# Reading a nanobody interface with a DUF4242 protein, swap by swap

A tyrosine stands out from a strand of the target, with a proline and a loop methionine nearby and charged residues on either flank. This patch belongs to a DUF4242 domain-containing protein from Pseudomonadota, and the binder designed against it is a nanobody. All structures and outcomes here are computed predictions, untested at the bench.

Target sequence: MKKIFEIPVYNEEVREIVRAGRSHNTLEDSWADMHLIEIRAHTAGEAMEICRRKHPEKMGFVLGDAAESVA

Starting nanobody: AVQLQASGGGFVQPGGSLRLSCAASGFTSSIRAMGWFRQAPGKEREFVSYILLRFRFTYYEDSVKGRFTISRDNSKNTVYLQMNSLRAEDTATYYCAASSKDIGPTGEYDYWGQGTQVTVSS

This is the structural model for those sequences.
Amino acid sequence: MKKIFEIPVYNEEVREIVRAGRSHNTLEDSWADMHLIEIRAHTAGEAMEICRRKHPEKMGFVLGDAAESVA
Amino acid sequence: AVQLQASGGGFVQPGGSLRLSCAASGFTSSIRAMGWFRQAPGKEREFVSYILLRFRFTYYEDSVKGRFTISRDNSKNTVYLQMNSLRAEDTATYYCAASSKDIGPTGEYDYWGQGTQVTVSS
């Protein structure tokens, strides 16, 4: 049975660019701030793998740990 | 209600270290985030660091990144700010804050502690 996990994500590269008063070429300025990304998965580890594929660290994304949604 | 007690401030020479503590009491099970802010005389209060407790997610203002470390005691409702390589510009009153929500770095905090003074001077 799949569960809903939340993972905090922001983009450090976007944050640096926005703080310099510019906009990132491909990513929205809102990525300068933390977002809780919801992922449906069977385990926290699976959720992390899915989240990393969508938000690759080499593209500047910073991810925290997954936690099962409480609400 | 949640009450926060900040401690550990003092006088230190440039290059020195201090560890601040923030102990939470009351409805501590409702706390989702805890953070540190600082305010120097005549300046606006500024964000220093925070931790999202459920996610073990930490975040730092650029000027302290690499020098300050926020952490928590797993068995207590206490967070710490380890401050290394202190500089004169780190002189400020440091405030601990807590939120009942999983906020971002610029989010609003519900509870504020009394400040603890940090002075970095020769």

Numbering runs sequentially along each chain, without an antibody scheme. At the start, the binder's CDR2 lays F55, F57 and Y59 across the patch around target P8, Y10 and M34, while its R54 and R56 pair with target E6 and D65. Framework residues E61, D62 and K65 meet the target's charged helix at E12, R15 and R19.

Each variant makes one swap in the nanobody and is compared with the reference, the best design so far.

## 1. Y59W

Q: What does Y59W, in CDR2, do to binding?

A: It strengthens predicted binding. Tyrosine packs against target Y10 and R15 and hydrogen-bonds to R15. Tryptophan gives up that bond but keeps the packing, and binder R54 gains contact with target A67. The broader ring may cover this surface better. W59 joins the reference.

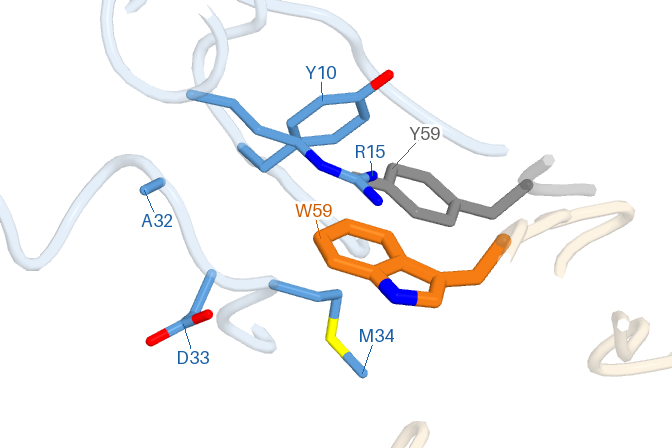
Y59W beside target Y10, R15 and M34, with the old side chain in gray, the new one in orange and target residues in blue. Throughout, dashed lines are the polar contacts of just the one model drawn; some don't hold up in repeat predictions, and the text doesn't count them.

## 2. W59R

Q: Is W59R enhancing, neutral or detrimental for affinity?

A: Detrimental, by prediction. Arginine still lies against target Y10 but leaves R15, which also loses its hydrogen bond to the binder's Y60 backbone. Binder R54 lets go of target A67 and E68. Placing a positive charge beside a target arginine is a plausible cause.

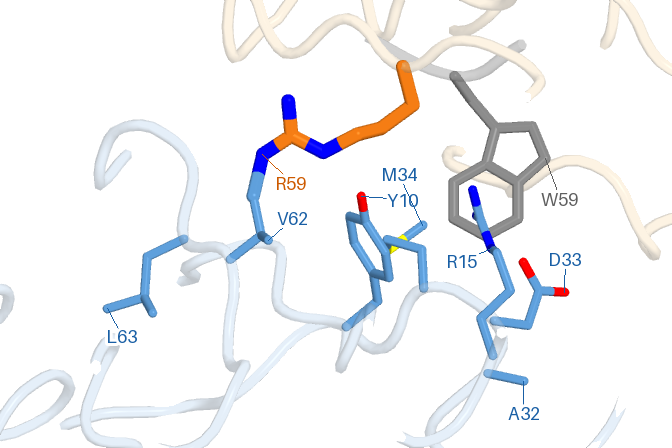
W59R with target Y10, R15, M34, V62 and L63.

## 3. W59G

Q: Would W59G be preferred over the reference for engaging the target?

A: No, the reference is expected to bind better. Glycine has no side chain to offer target Y10 and R15, and the binder's F55 loses a backbone hydrogen bond with target D65. Binder L52 settles against target P8 and M34, apparently too little compensation.

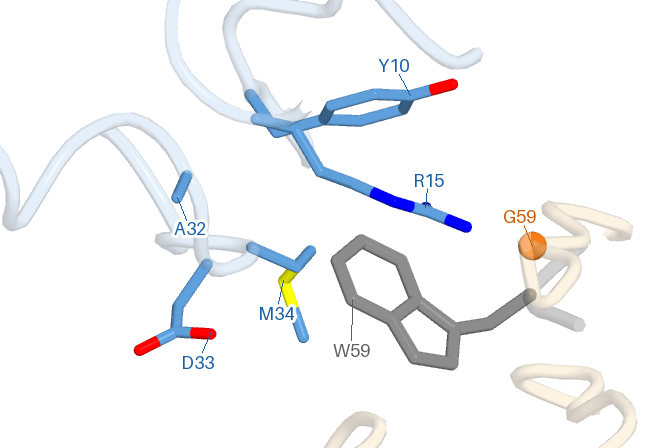
W59G with target Y10, R15 and M34.

## 4. R54N

Q: What does R54N, in CDR2, do to binding?

A: It sharply weakens predicted binding. Arginine forms a salt bridge with target E6, rests on A67 and hydrogen-bonds to the E68 backbone. With asparagine, the nanobody cannot be placed reliably on the target. A short, neutral side chain probably cannot span those partners.

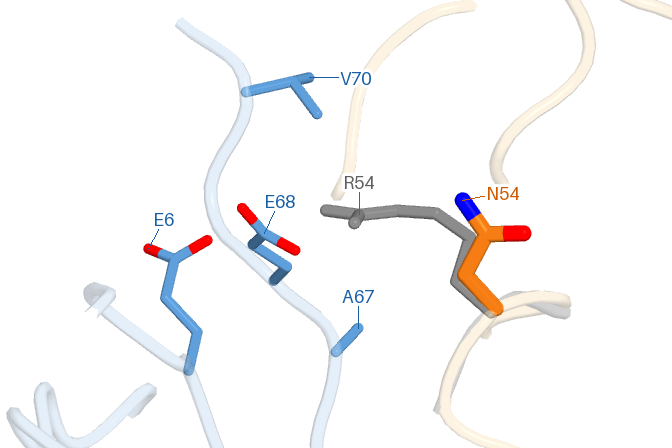
R54N with target E6, A67, E68 and V70.

## 5. W59Q

Q: How does W59Q classify: enhancing, neutral or detrimental?

A: Neutral in the model, so W59 stays. Glutamine keeps the packing with target Y10 and loses that with R15. Contacts elsewhere shift just as they do with glycine, which suggests that reaching target Y10 without bringing a positive charge is enough in this background.

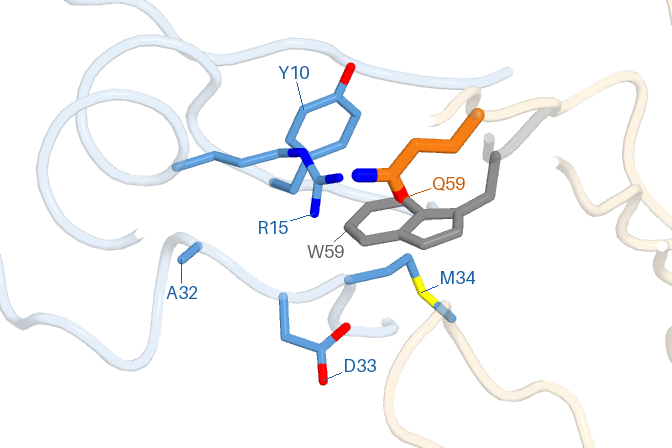
W59Q with target Y10, R15 and M34.

## 6. F57V

Q: Would F57V, in CDR2, engage the target better than the reference?

A: No, the reference is predicted to bind far better. Phenylalanine sits among target P8, Y10 and M34, the hydrophobic center of the site. The valine variant finds no dependable binding position, perhaps because its short, branched side chain leaves that center unfilled.

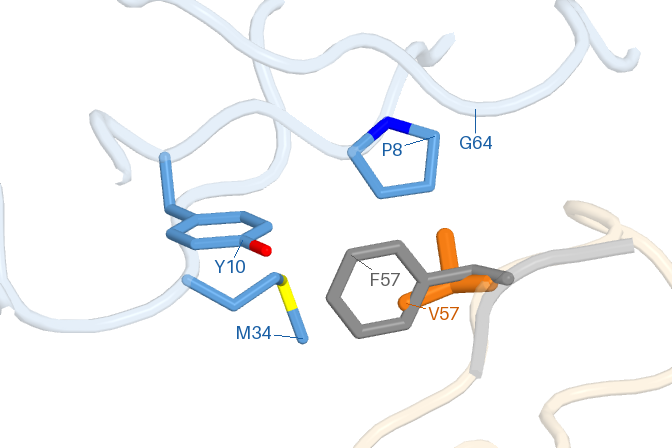
F57V laid onto the reference pose, with target P8, Y10, M34 and G64.

## 7. F57M

Q: What happens to binding with F57M?

A: Predicted binding weakens. Methionine keeps target P8 and Y10 but trades M34 for V62 and L63, while binder R54 slips from target A67 and E68. A flexible chain seems an incomplete substitute for a flat ring, although both are hydrophobic.

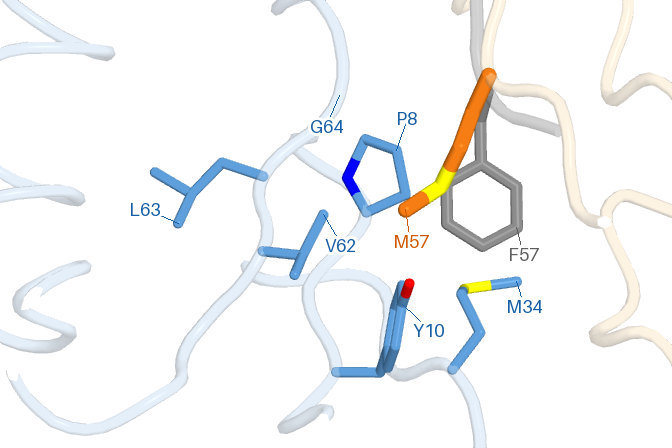
F57M with target P8, Y10, M34, V62 and L63.

## 8. R54I

Q: Is the effect of R54I enhancing, neutral or detrimental?

A: Detrimental, as computed, and the way this variant docks is uncertain. Isoleucine could in principle pack against target A67, but its side chain can supply neither arginine's salt bridge to target E6 nor its hydrogen bond to the E68 backbone.

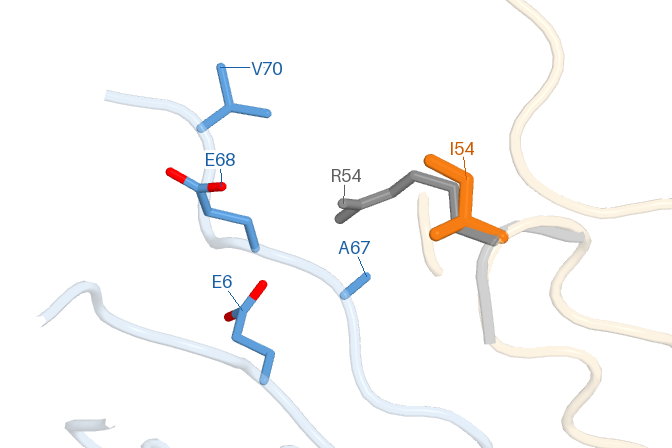
R54I with target E6, A67, E68 and V70.

## 9. P105T

Q: Would P105T, in CDR3, be preferred over the reference?

A: No, the reference binds better in the model. Proline only grazes target M34, whereas threonine hydrogen-bonds to target D33 through both backbone and side chain. Meanwhile, binder R54 and R56 lose their packing with target A67 and D65. The new bonds may not repay those losses, or the loss of proline's rigidity.

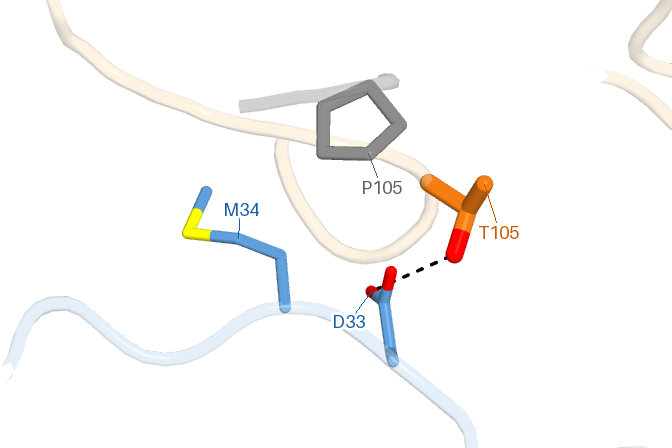
P105T with target D33 and M34.

## 10. R56N

Q: What does R56N, in CDR2, do to binding?

A: It strengthens modelled binding. Arginine packs against target D65 and forms a salt bridge with it, while asparagine hardly reaches it, so the contacts do not explain the gain. Asparagine might suit the loop's shape better. The reference now carries N56 and W59.

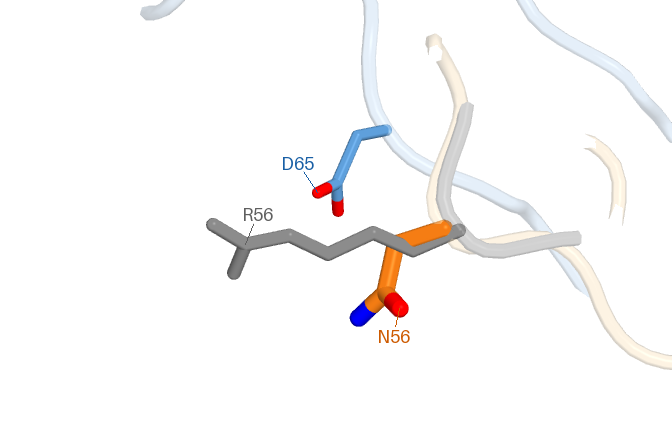
R56N with target D65.

## 11. R54N

Q: With N56 in place, is R54N enhancing, neutral or detrimental?

A: Detrimental again, though the predicted drop is smaller than before. Asparagine merely brushes target D65 and A67, with nothing to replace arginine's links to target E6 and E68. The longer, charged side chain is favored in both backgrounds.

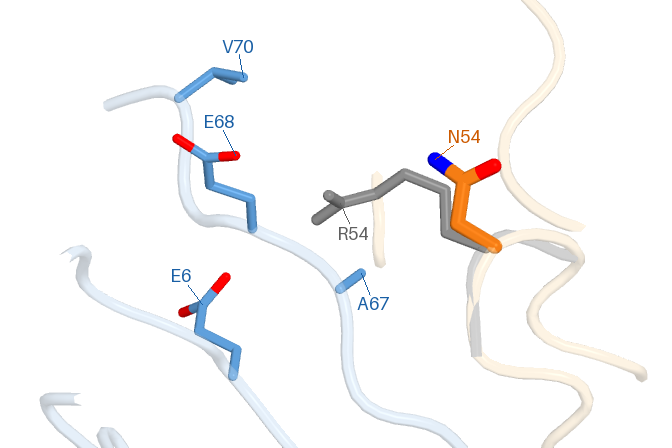
R54N with target E6, A67, E68 and V70.

## 12. F57L

Q: Would F57L be the preferred design for engaging the target?

A: No, the reference is expected to bind far better. Leucine touches target P8 and G64 but loses Y10 and M34. Binder W59 picks up target D33 and M34 without rescuing the variant. Hydrophobicity alone appears insufficient at position 57.

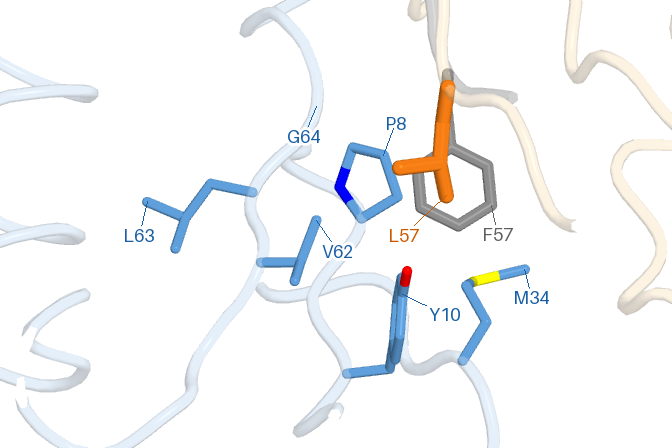
F57L with target P8, Y10, M34 and G64.

## 13. G104Y

Q: How does G104Y, in CDR3, affect binding?

A: It strengthens predicted binding. Glycine makes only glancing contact with target M34. Tyrosine packs against target M34 and H35 and hydrogen-bonds to the L36 backbone, plausibly giving CDR3 an anchor of its own. Binder W59 also spreads onto target D33 and M34, as binder P105 leaves M34. Y104 joins N56 and W59 in the reference.

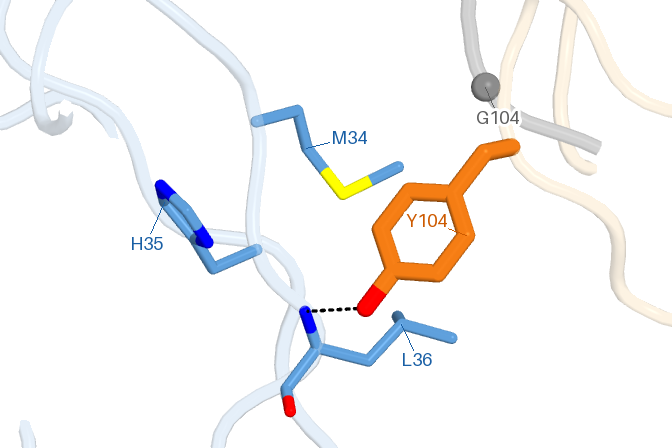
G104Y with target M34, H35 and L36.

## 14. F57I

Q: Does F57I count as enhancing, neutral or detrimental?

A: Strongly detrimental, by prediction. No convincing bound arrangement emerges once isoleucine replaces the ring among target P8, Y10 and M34. Like valine, isoleucine branches close to the backbone, a shape that probably fits this spot poorly.

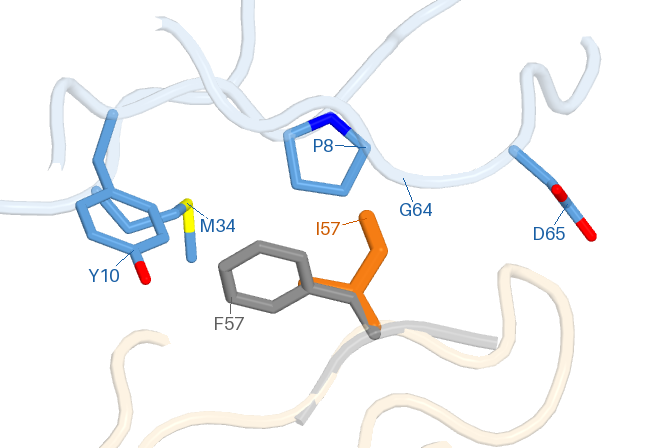
F57I laid onto the reference pose, with target P8, Y10, M34, G64 and D65.

## 15. W59T

Q: Would W59T be favored over the reference?

A: No, computed binding is far better for the reference. Tryptophan now spans target Y10, R15, D33 and M34, and threonine replaces that packing with a hydrogen bond to R15. Target R15 also loses its ties to binder Y60 and D62, so the damage seems to extend into the framework.

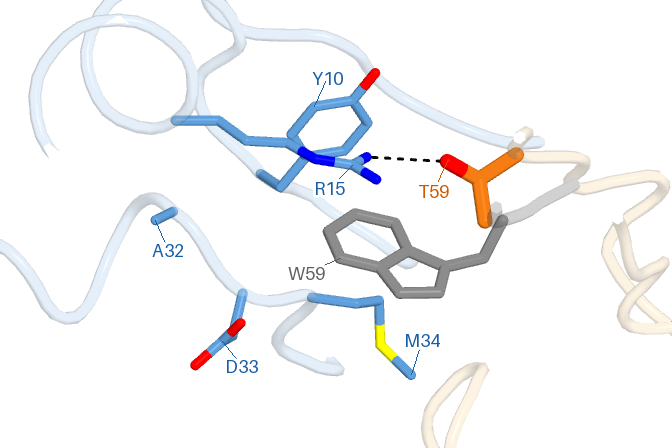
W59T with target Y10, R15, D33 and M34.

## 16. R32F

Q: What does R32F, in CDR1, do to binding?

A: It greatly weakens predicted binding. Arginine only skims target V70, phenylalanine makes no lasting contact, and binder W59 parts from target M34. These small changes hardly explain so large a drop. An indirect effect on loop shape or charge is possible.

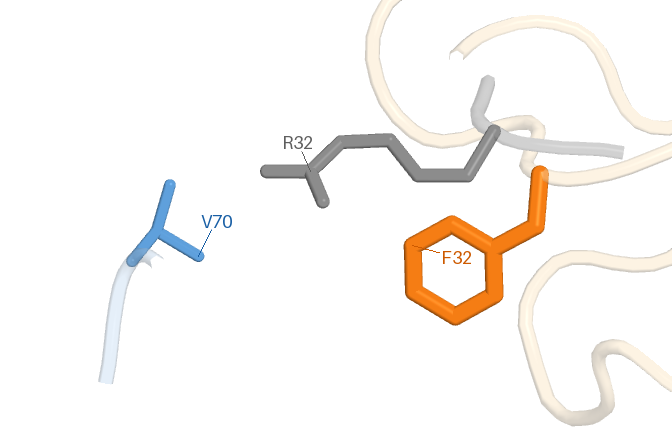
R32F with target V70.

## 17. N56G

Q: Is N56G enhancing, neutral or detrimental for affinity?

A: Strongly detrimental in the model. Both residues scarcely meet target D65, although binder W59 again loses target M34. Direct contacts say little here, but glycine may loosen the backbone between the binder's F55 and F57, which both lie on the target.

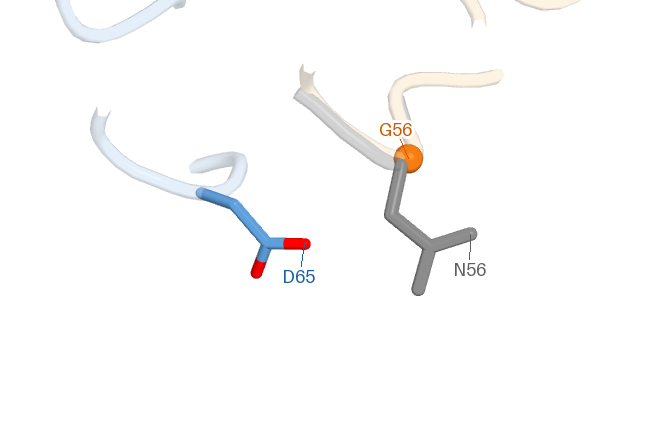
N56G with target D65.

## 18. Y104W

Q: Would Y104W be preferred for engaging the target?

A: No, the reference is predicted to bind far better. Tryptophan keeps target M34 but loses the H35 packing and the hydrogen bond to the L36 backbone. Binder W59 also comes away from target M34. Tyrosine's shape and hydroxyl appear to matter more than aromatic bulk.

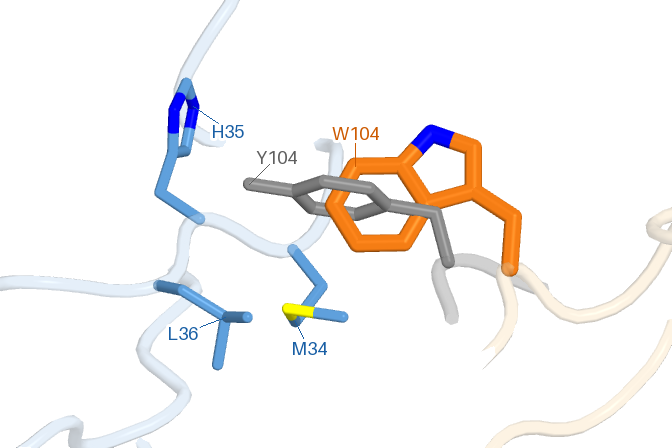
Y104W with target M34, H35 and L36.

## 19. W59Y

Q: What does W59Y, a return to the starting residue, do to binding?

A: It greatly weakens modelled binding. Tyrosine packs against target Y10 and R15 and hydrogen-bonds to R15 and the A32 backbone, yet gives up D33 and M34. The gap between the two rings is wider than in variant 1, perhaps because tryptophan covers that target loop in the present reference.

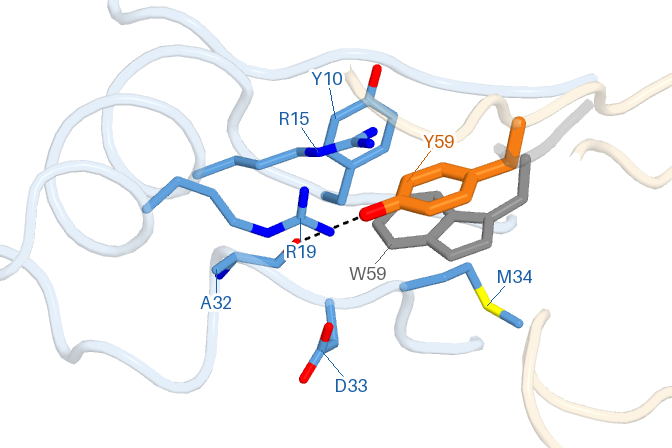
W59Y with target Y10, R15, A32, D33 and M34.

## What this target wants

The best design overall combines R56N, Y59W and G104Y. It is predicted to bind far better than the start, and its interface is modelled with confidence.

Final nanobody: AVQLQASGGGFVQPGGSLRLSCAASGFTSSIRAMGWFRQAPGKEREFVSYILLRFNFTWYEDSVKGRFTISRDNSKNTVYLQMNSLRAEDTATYYCAASSKDIYPTGEYDYWGQGTQVTVSS

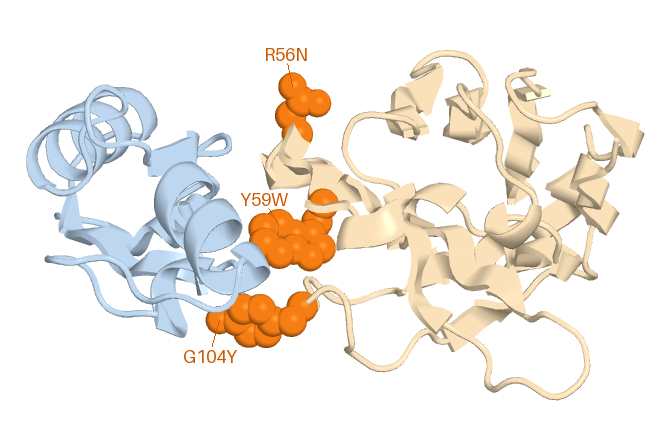
The whole final complex, with the target in pale blue, the binder in pale orange and the side chains from R56N, Y59W and G104Y as orange spheres.

The predictions favor a particular aromatic ring at each of the binder positions surrounding target M34. Position 57 wants phenylalanine, which also covers target P8 and Y10. Position 59 wants tryptophan, reaching from target Y10 and R15 to D33, although glutamine matches it in an earlier background. Position 104 wants tyrosine, which packs against target H35 and bonds to the L36 backbone.

Around that core, the models favor arginine at binder position 54, beside target A67 and E68, even though its salt bridge to target E6 is absent from the final complex. They also favor the binder's N56 and R32, for reasons their faint contacts leave open. Binder F55 lies across target E6, P8, L36 and A67, and framework D62 and K65 pair with the target helix, but no swap tests them. Binder D102, close to the like charge of target E6, is also untested.

The predictions argue against aliphatic side chains at binder position 57, short neutral ones at 54, glycine at 56, tryptophan at 104, and small or positively charged ones at 59. They also caution against trading packing for hydrogen bonds, as threonine and tyrosine do at 59. On this target, they mostly favor keeping well-fitted rings over the hydrophobic patch.